Substitutions in a minibinder designed against 7,8-dihydroneopterin aldolase

The target was bacterial 7,8-dihydroneopterin aldolase.

Target sequence: MSRDIVYIRDLQVETIIGIYDWERKIKQTVSIDIEMATDIAKAAKSDNIEDALNYKAVGKRIIKLVADSEYQLIETMVETIAQIVLKEFNVNWLRLRVSKPGALRGAKDVGIVIERQNAE

Starting minibinder sequence: GEDEEELTEEEYQDLLRLFRQMERFFRENGPEEDFPETARHYRAIGRRIERYERRRFLRRLGLLPQ

In silico complex, binder last:
Amino acid sequence: MSRDIVYIRDLQVETIIGIYDWERKIKQTVSIDIEMATDIAKAAKSDNIEDALNYKAVGKRIIKLVADSEYQLIETMVETIAQIVLKEFNVNWLRLRVSKPGALRGAKDVGIVIERQNAE
Amino acid sequence: GEDEEELTEEEYQDLLRLFRQMERFFRENGPEEDFPETARHYRAIGRRIERYERRRFLRRLGLLPQ
């Protein structure tokens, strides 16, 4: 029960990301994957949306955060997303990937994966 | 779309500056083929620059009605 996952995959957002002068001026696509631990059993038993993780609200929050941001480092972006989801939603564990599709020839994407959970 | 771009002279100058910055990026880091997504943006910007310059040229010759 505590290991059930709600996920969002390939959430594409246009944002300012990178250290180069041209990167500060042009929006690039990032792809975001997030897995969030949740208790599916309660929602499945009640069939009540209030007992389920609101993944639509999580997705909307991530889109707004990232689209309005101008981070230099993917490291900063990925950590900020993780902390916001853990703090603002009832999510105690997540795994998060932020990547830049087509950033390097021969690679589908280049990015960072982190795993975070609440200390409390 | 490219056809509905509302480029002012200021926007054109900004695109030229950006285009030169991306040329510098390739000079310092490797050719366009090594950075396909960056190259896509670069080529798109190049097309907008070319269209503006072509339209300006045609207007100066009286061959474009605006």

All structures and binding effects described here were predicted by computation, and none was measured.

The first candidate carried F35→Y, at a binder loop position where the phenylalanine only grazed target G102 and A103. Computed binding was essentially unchanged, and the starting design remained the current lead. The tyrosine brushed the same residues as well as target L104, suggesting that its added hydroxyl found little to engage.

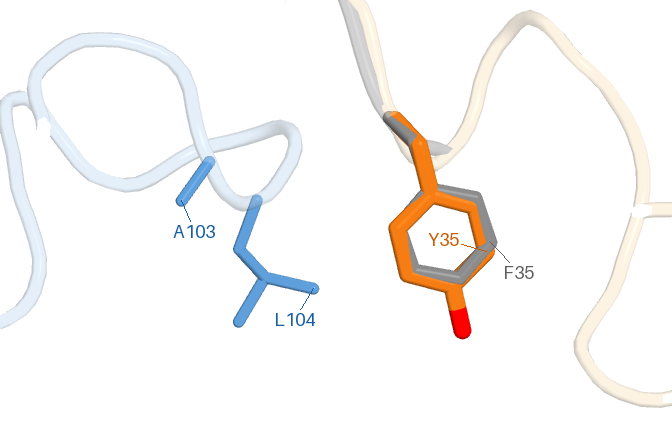
Binder F35→Y beside target A103 and L104, with the old side chain in gray, the new one in orange and target residues in blue. Each close-up shows one of several predicted models, with close polar atoms joined by dashes; the text goes by what most predictions agree on, which may be fewer bonds.

The next candidate combined L18→K/P36→G/T38→V. L18 in the binder's first helix and T38 in its second both rested against target W22, while binder P36 lay against target G102, L104 and R105. The combination was predicted to weaken binding and was discarded. The binder could no longer be placed reliably on the target. A charge beside the tryptophan, the loss of the rigid proline ring or the change at position 38 could each have contributed.

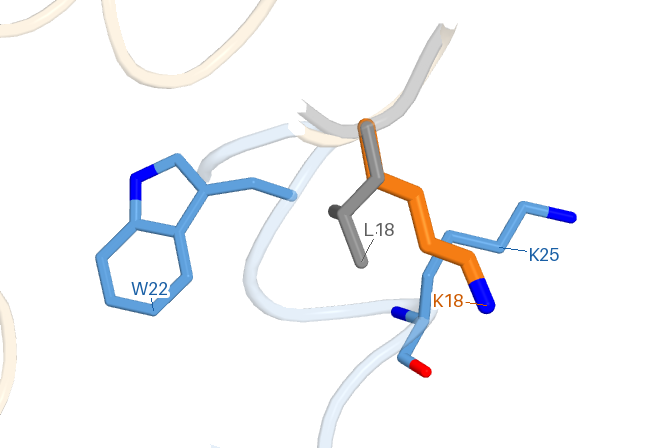
L18→K with target W22 and K25, the variant superimposed on the earlier design's pose.

H41→D replaced a histidine in the second helix that leaned on target I26. This candidate ranked lower than the current lead, and its bound arrangement was uncertain. Aspartate is short and negatively charged, so it was probably a poorer partner for a hydrophobic isoleucine than the histidine ring had been.

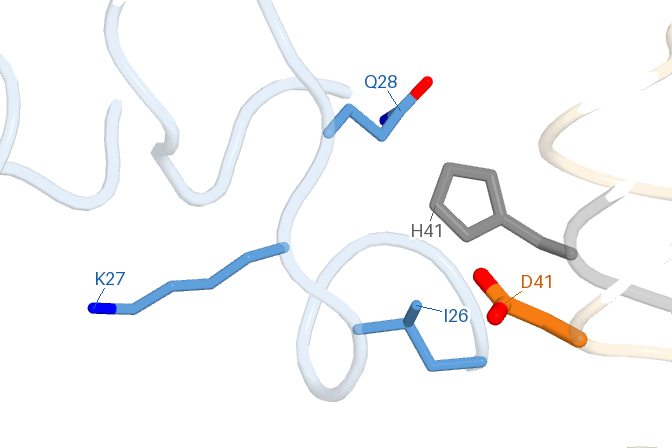
H41→D near target I26, K27 and Q28.

In the first helix, F25→V altered a residue that contacted both Y20 and W22 of the target. Computed binding went down, so the phenylalanine was retained. No dependable model of the complex emerged. Because valine is also nonpolar, hydrophobicity alone appeared insufficient here, and spanning the two target aromatics may have required the reach and flat face of the phenyl ring.

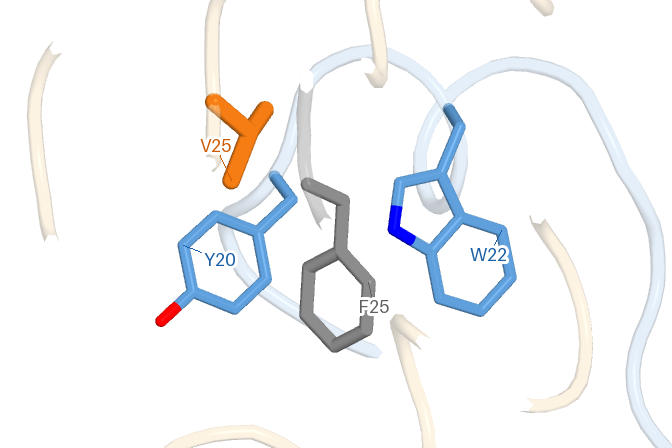
F25→V alongside target Y20 and W22.

L18→A/F25→W/D34→Y involved two parts of the interface. Binder L18 touched target W22, F25 touched target Y20 and W22, and the loop residue D34 held target R105 through a salt bridge and a hydrogen bond between the backbones. The candidate was predicted to bind worse and was set aside, with its position on the target unresolved. Tyrosine cannot supply the charge for a salt bridge, alanine offers less surface than leucine, and tryptophan needs more room than phenylalanine, but these possible costs could not be separated.

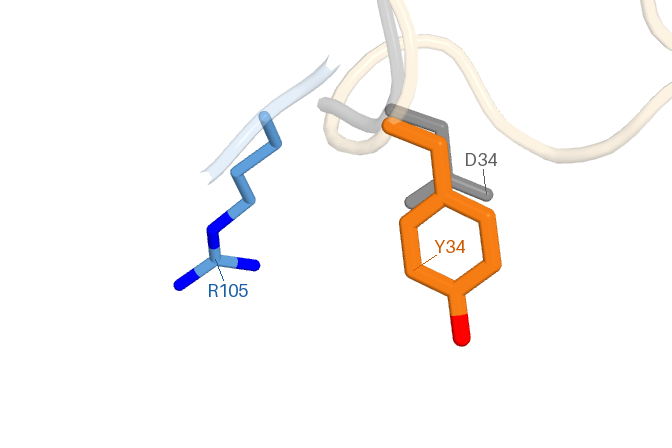
D34→Y next to target R105.

Another candidate introduced L18→F/F25→N/F35→Y. In the current lead, L18 and F25 shared target W22, F25 also reached target Y20, and F35 skimmed target G102 and A103. The set was computed to be unfavorable and was not kept. Its contacts could not be assigned with confidence. Since F35→Y had been neutral alone, the likelier causes were the bulkier ring at position 18, the small polar amide at position 25, or both.

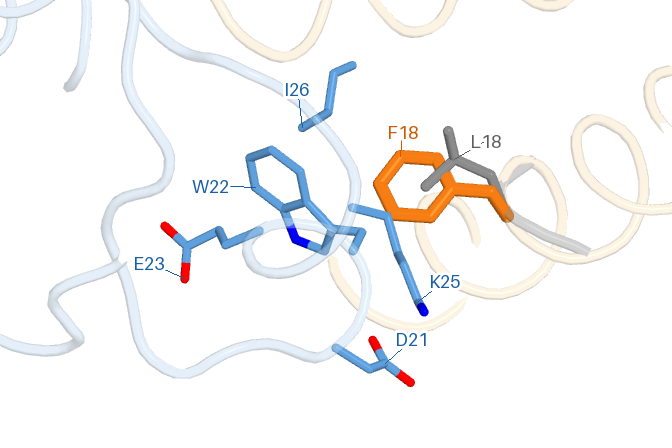
L18→F overlaid on the earlier design's pose, among target D21, W22, E23, K25 and I26.

Q21→M exchanged a glutamine in the first helix that lay against target D21. The substitution was predicted to strengthen binding, and this candidate became the current lead. The methionine kept the contact with target D21 and extended to W22 and K25. Its flexible, nonpolar side chain plausibly suited the tryptophan ring and the hydrocarbon portion of the lysine better than an amide did.

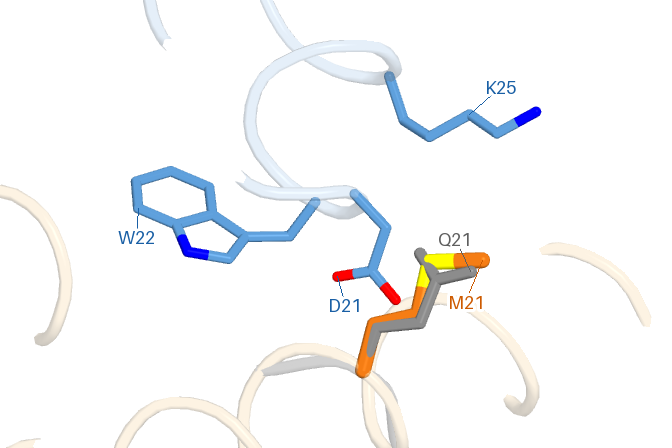
Q21→M with target D21, W22 and K25.

With M21 in place, binder L18 contacted target W22, K25 and I26, and L18→Y was tested alone. Computed binding fell sharply, and the leucine stayed. The tyrosine variant had no well-defined binding mode. A large, rigid ring with a polar tip may have been difficult to accommodate among these residues, an interpretation consistent with the earlier candidate containing L18→F.

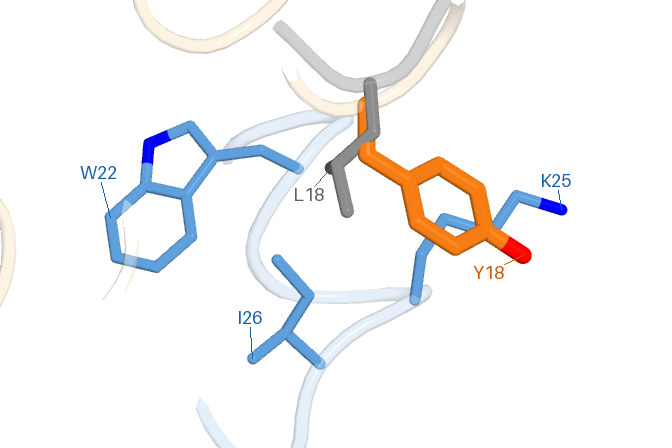
L18→Y beside target W22, K25 and I26.

L18→I/T38→A/L63→F changed the same leucine, the threonine that touched target W22, and a binder loop residue with no persistent target contact. This candidate was predicted to bind better, and all three substitutions passed into the current lead. I18 contacted target K25 and I26 but no longer W22, A38 still met W22, and F63 formed no lasting contact. Elsewhere, binder I45 gained a contact with target I26, while binder P36 lost its contact with target G102. A smaller residue at 38 and a reshaped aliphatic one at 18 may have let the helices settle more comfortably around the tryptophan, although no single substitution could be credited.

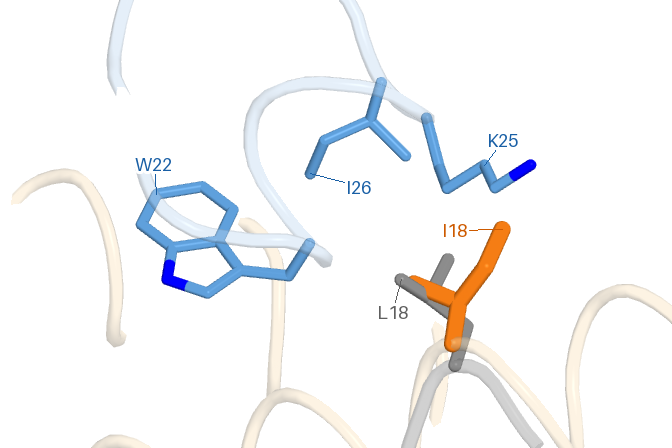
L18→I near target W22, K25 and I26.

The following candidate carried E33→D/F35→E/A38→V. In the binder loop, E33 rested against target R105 and F35 lightly touched target G102 and A103, while A38 sat against target W22. It ranked far below the current lead and was dropped. The prediction did not settle on a reliable complex. Valine may have crowded the tryptophan, but shortening residue 33 or exchanging the aromatic ring at 35 for a charge could also have disturbed the loop.

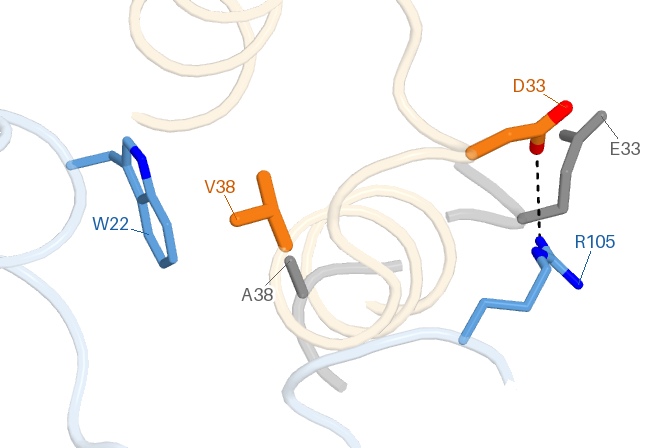
E33→D and A38→V with target W22 and R105.

N29→V replaced an asparagine in the first helix that both lay against target Y20 and formed a hydrogen bond with it. Computed binding went up, and V29 was carried forward. The valine stayed against Y20 without the hydrogen bond. Binder P36 also regained target G102, and binder I45 lost target I26. A nonpolar surface against the tyrosine ring was perhaps worth more than a hydrogen bond that had to compete with water.

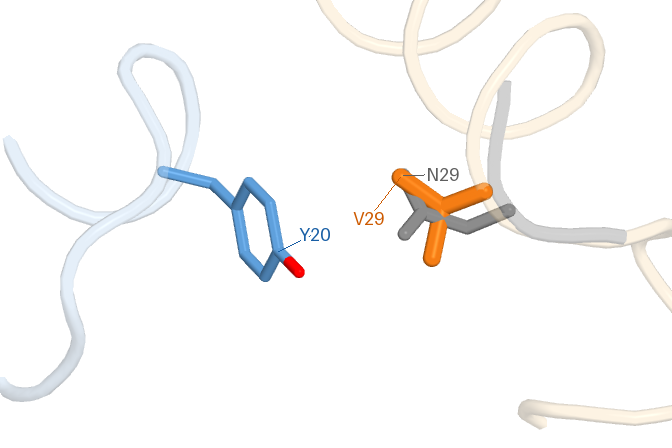
N29→V next to target Y20.

A38→I, tested alone, altered the second-helix alanine that faced target W22. It was computed to be strongly unfavorable, so the current lead kept its alanine. The isoleucine still contacted W22, and binder M22 gained a contact with target I26, so the contacts alone did not explain the decline. One reading was that a bulky, β-branched side chain fitted poorly here. That would agree with both candidates containing V38 and with the one in which alanine replaced threonine.

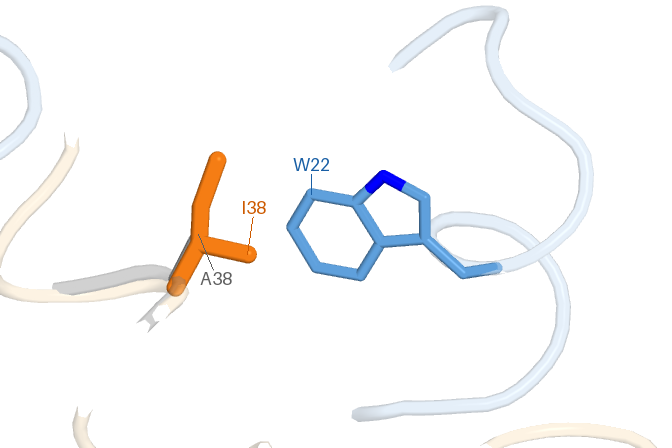
A38→I alongside target W22.

In E33→S/F35→V/E37→V, the first two substitutions affected loop residues at the margin of the interface, E33 near target R105 and F35 near target G102 and A103. E37, in the second helix, lay against target G102 and shared a backbone hydrogen bond with it. The candidate was predicted to bind much worse and was not retained. All of these contacts persisted, leaving no evident cause. Removing two negative charges near target R105, or altering local backbone preferences with two valines, might have been responsible.

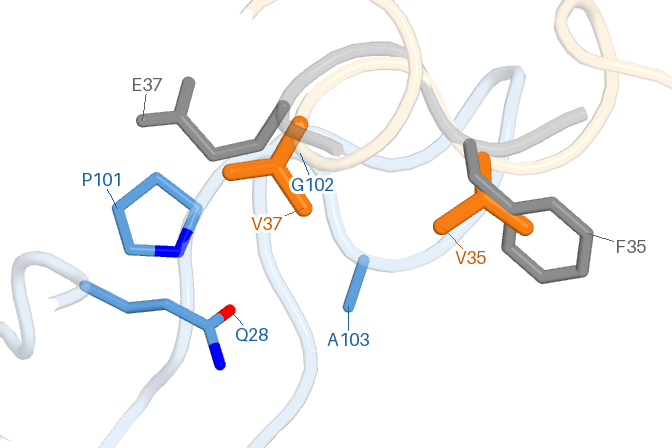
E37→V and F35→V with target Q28, P101, G102 and A103.

F25→N/E33→K/E37→D changed the phenylalanine against target Y20 and W22, the glutamate grazing target R105, and the glutamate whose backbone bonded to target G102. Together they were predicted to weaken binding greatly, and the current lead stood. No trustworthy placement of the binder was obtained. Loss of the phenyl ring was a plausible cause, given the result for F25→V, and K33 may also have been repelled by the target arginine. The effect of D37 could not be distinguished.

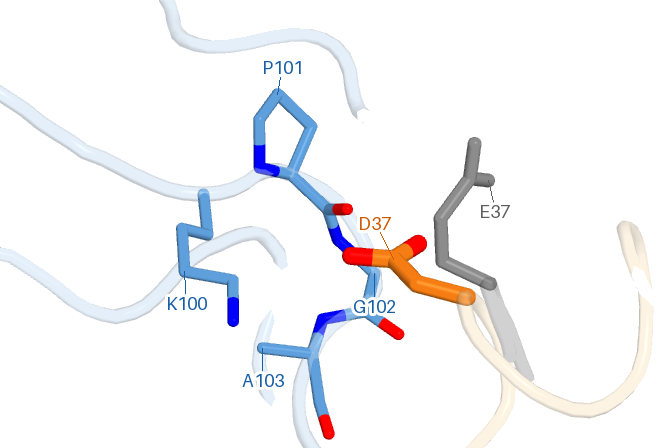
E37→D superimposed on the earlier design's pose, with target K100, P101, G102 and A103.

M22→Y/D34→W/P36→I came next. Binder M22 touched target W22, D34 made the salt bridge and backbone hydrogen bond with target R105, and P36 met target G102, L104 and R105. Computed binding dropped steeply, and none of these substitutions was adopted. The geometry of the complex was left in doubt. All three side chains had grown, and the charge pairing with R105 had been removed, so crowding and lost electrostatic attraction were both possible explanations.

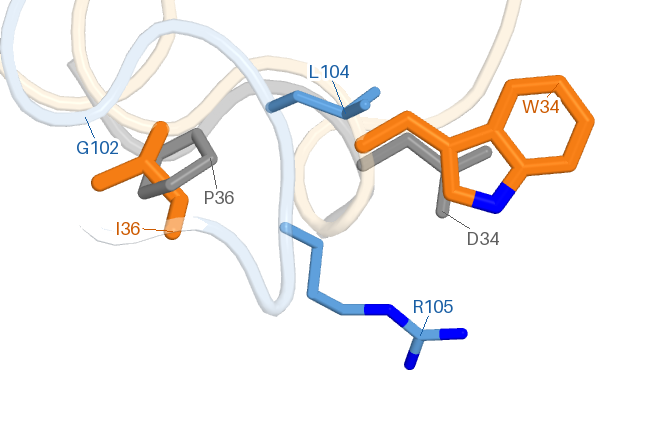
P36→I and D34→W overlaid on the earlier design's pose, beside target G102, L104 and R105.

E4→D/E37→D/F57→G shortened the glutamate lying against target G102 and changed two binder loop residues that lacked stable target contacts. This candidate ranked higher and became the current lead. D37 preserved both the contact and the backbone hydrogen bond with G102, while D4 and G57 did not steadily engage the target. The contacts therefore did not account for the gain. Aspartate often stabilizes the start of a helix and may have done so at position 37, but indirect effects of the other two substitutions could not be excluded.

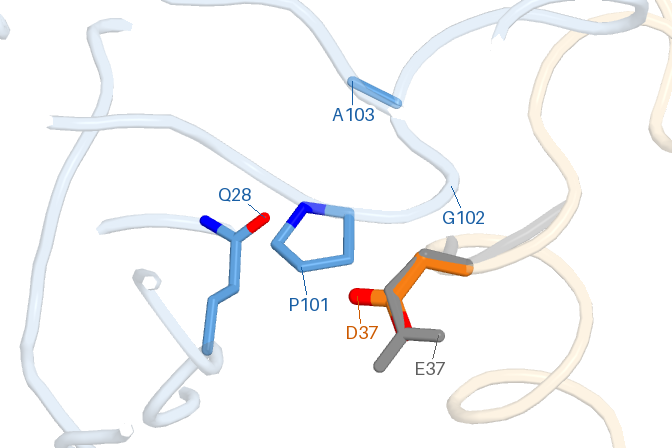
E37→D near target Q28, P101, G102 and A103.

That candidate was the best design overall and was predicted to bind far better than the starting minibinder, from which it differed by E4→D/L18→I/Q21→M/N29→V/E37→D/T38→A/F57→G/L63→F. Its interface was modelled with confidence and also included a salt bridge between binder R24 and target D21, as well as contact between binder M22 and target I26.

Final sequence: GEDDEELTEEEYQDLLRIFRMMERFFREVGPEEDFPDAARHYRAIGRRIERYERRRGLRRLGFLPQ

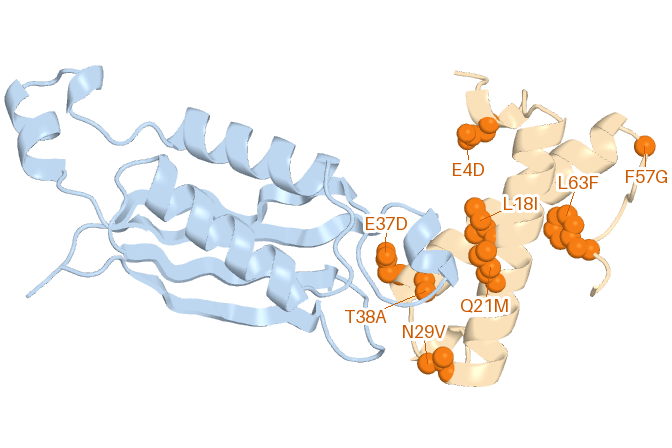
The whole final complex, with the target in pale blue, the binder in pale orange and side chains that differ from the start as orange spheres.

Taken together, the predictions favored a closely fitted, largely nonpolar surface around target Y20, W22, K25 and I26. On the binder's first helix, this meant a branched aliphatic residue at 18, methionines at 21 and 22, phenylalanine at 25 and valine at 29, with R24 paired to target D21. On the second helix, it meant a small alanine at 38 against target W22 and histidine at 41 against target I26. The target loop from G102 to R105 was held by binder D34, P36 and D37, which between them supplied a salt bridge, close packing and backbone hydrogen bonds, although these positions and position 22 were varied only in combinations.

The clearest choices to avoid, each computed to be unfavorable alone, were tyrosine at 18, valine at 25, isoleucine at 38 and aspartate at 41. Combined substitutions also argued, less directly, against removing the acidic residues near target R105, the aromatic ring at 35 or the proline at 36. Overall, the predictions favored replacing the polar amides at 21 and 29 with moderately sized hydrophobic side chains, while leaving room for target W22.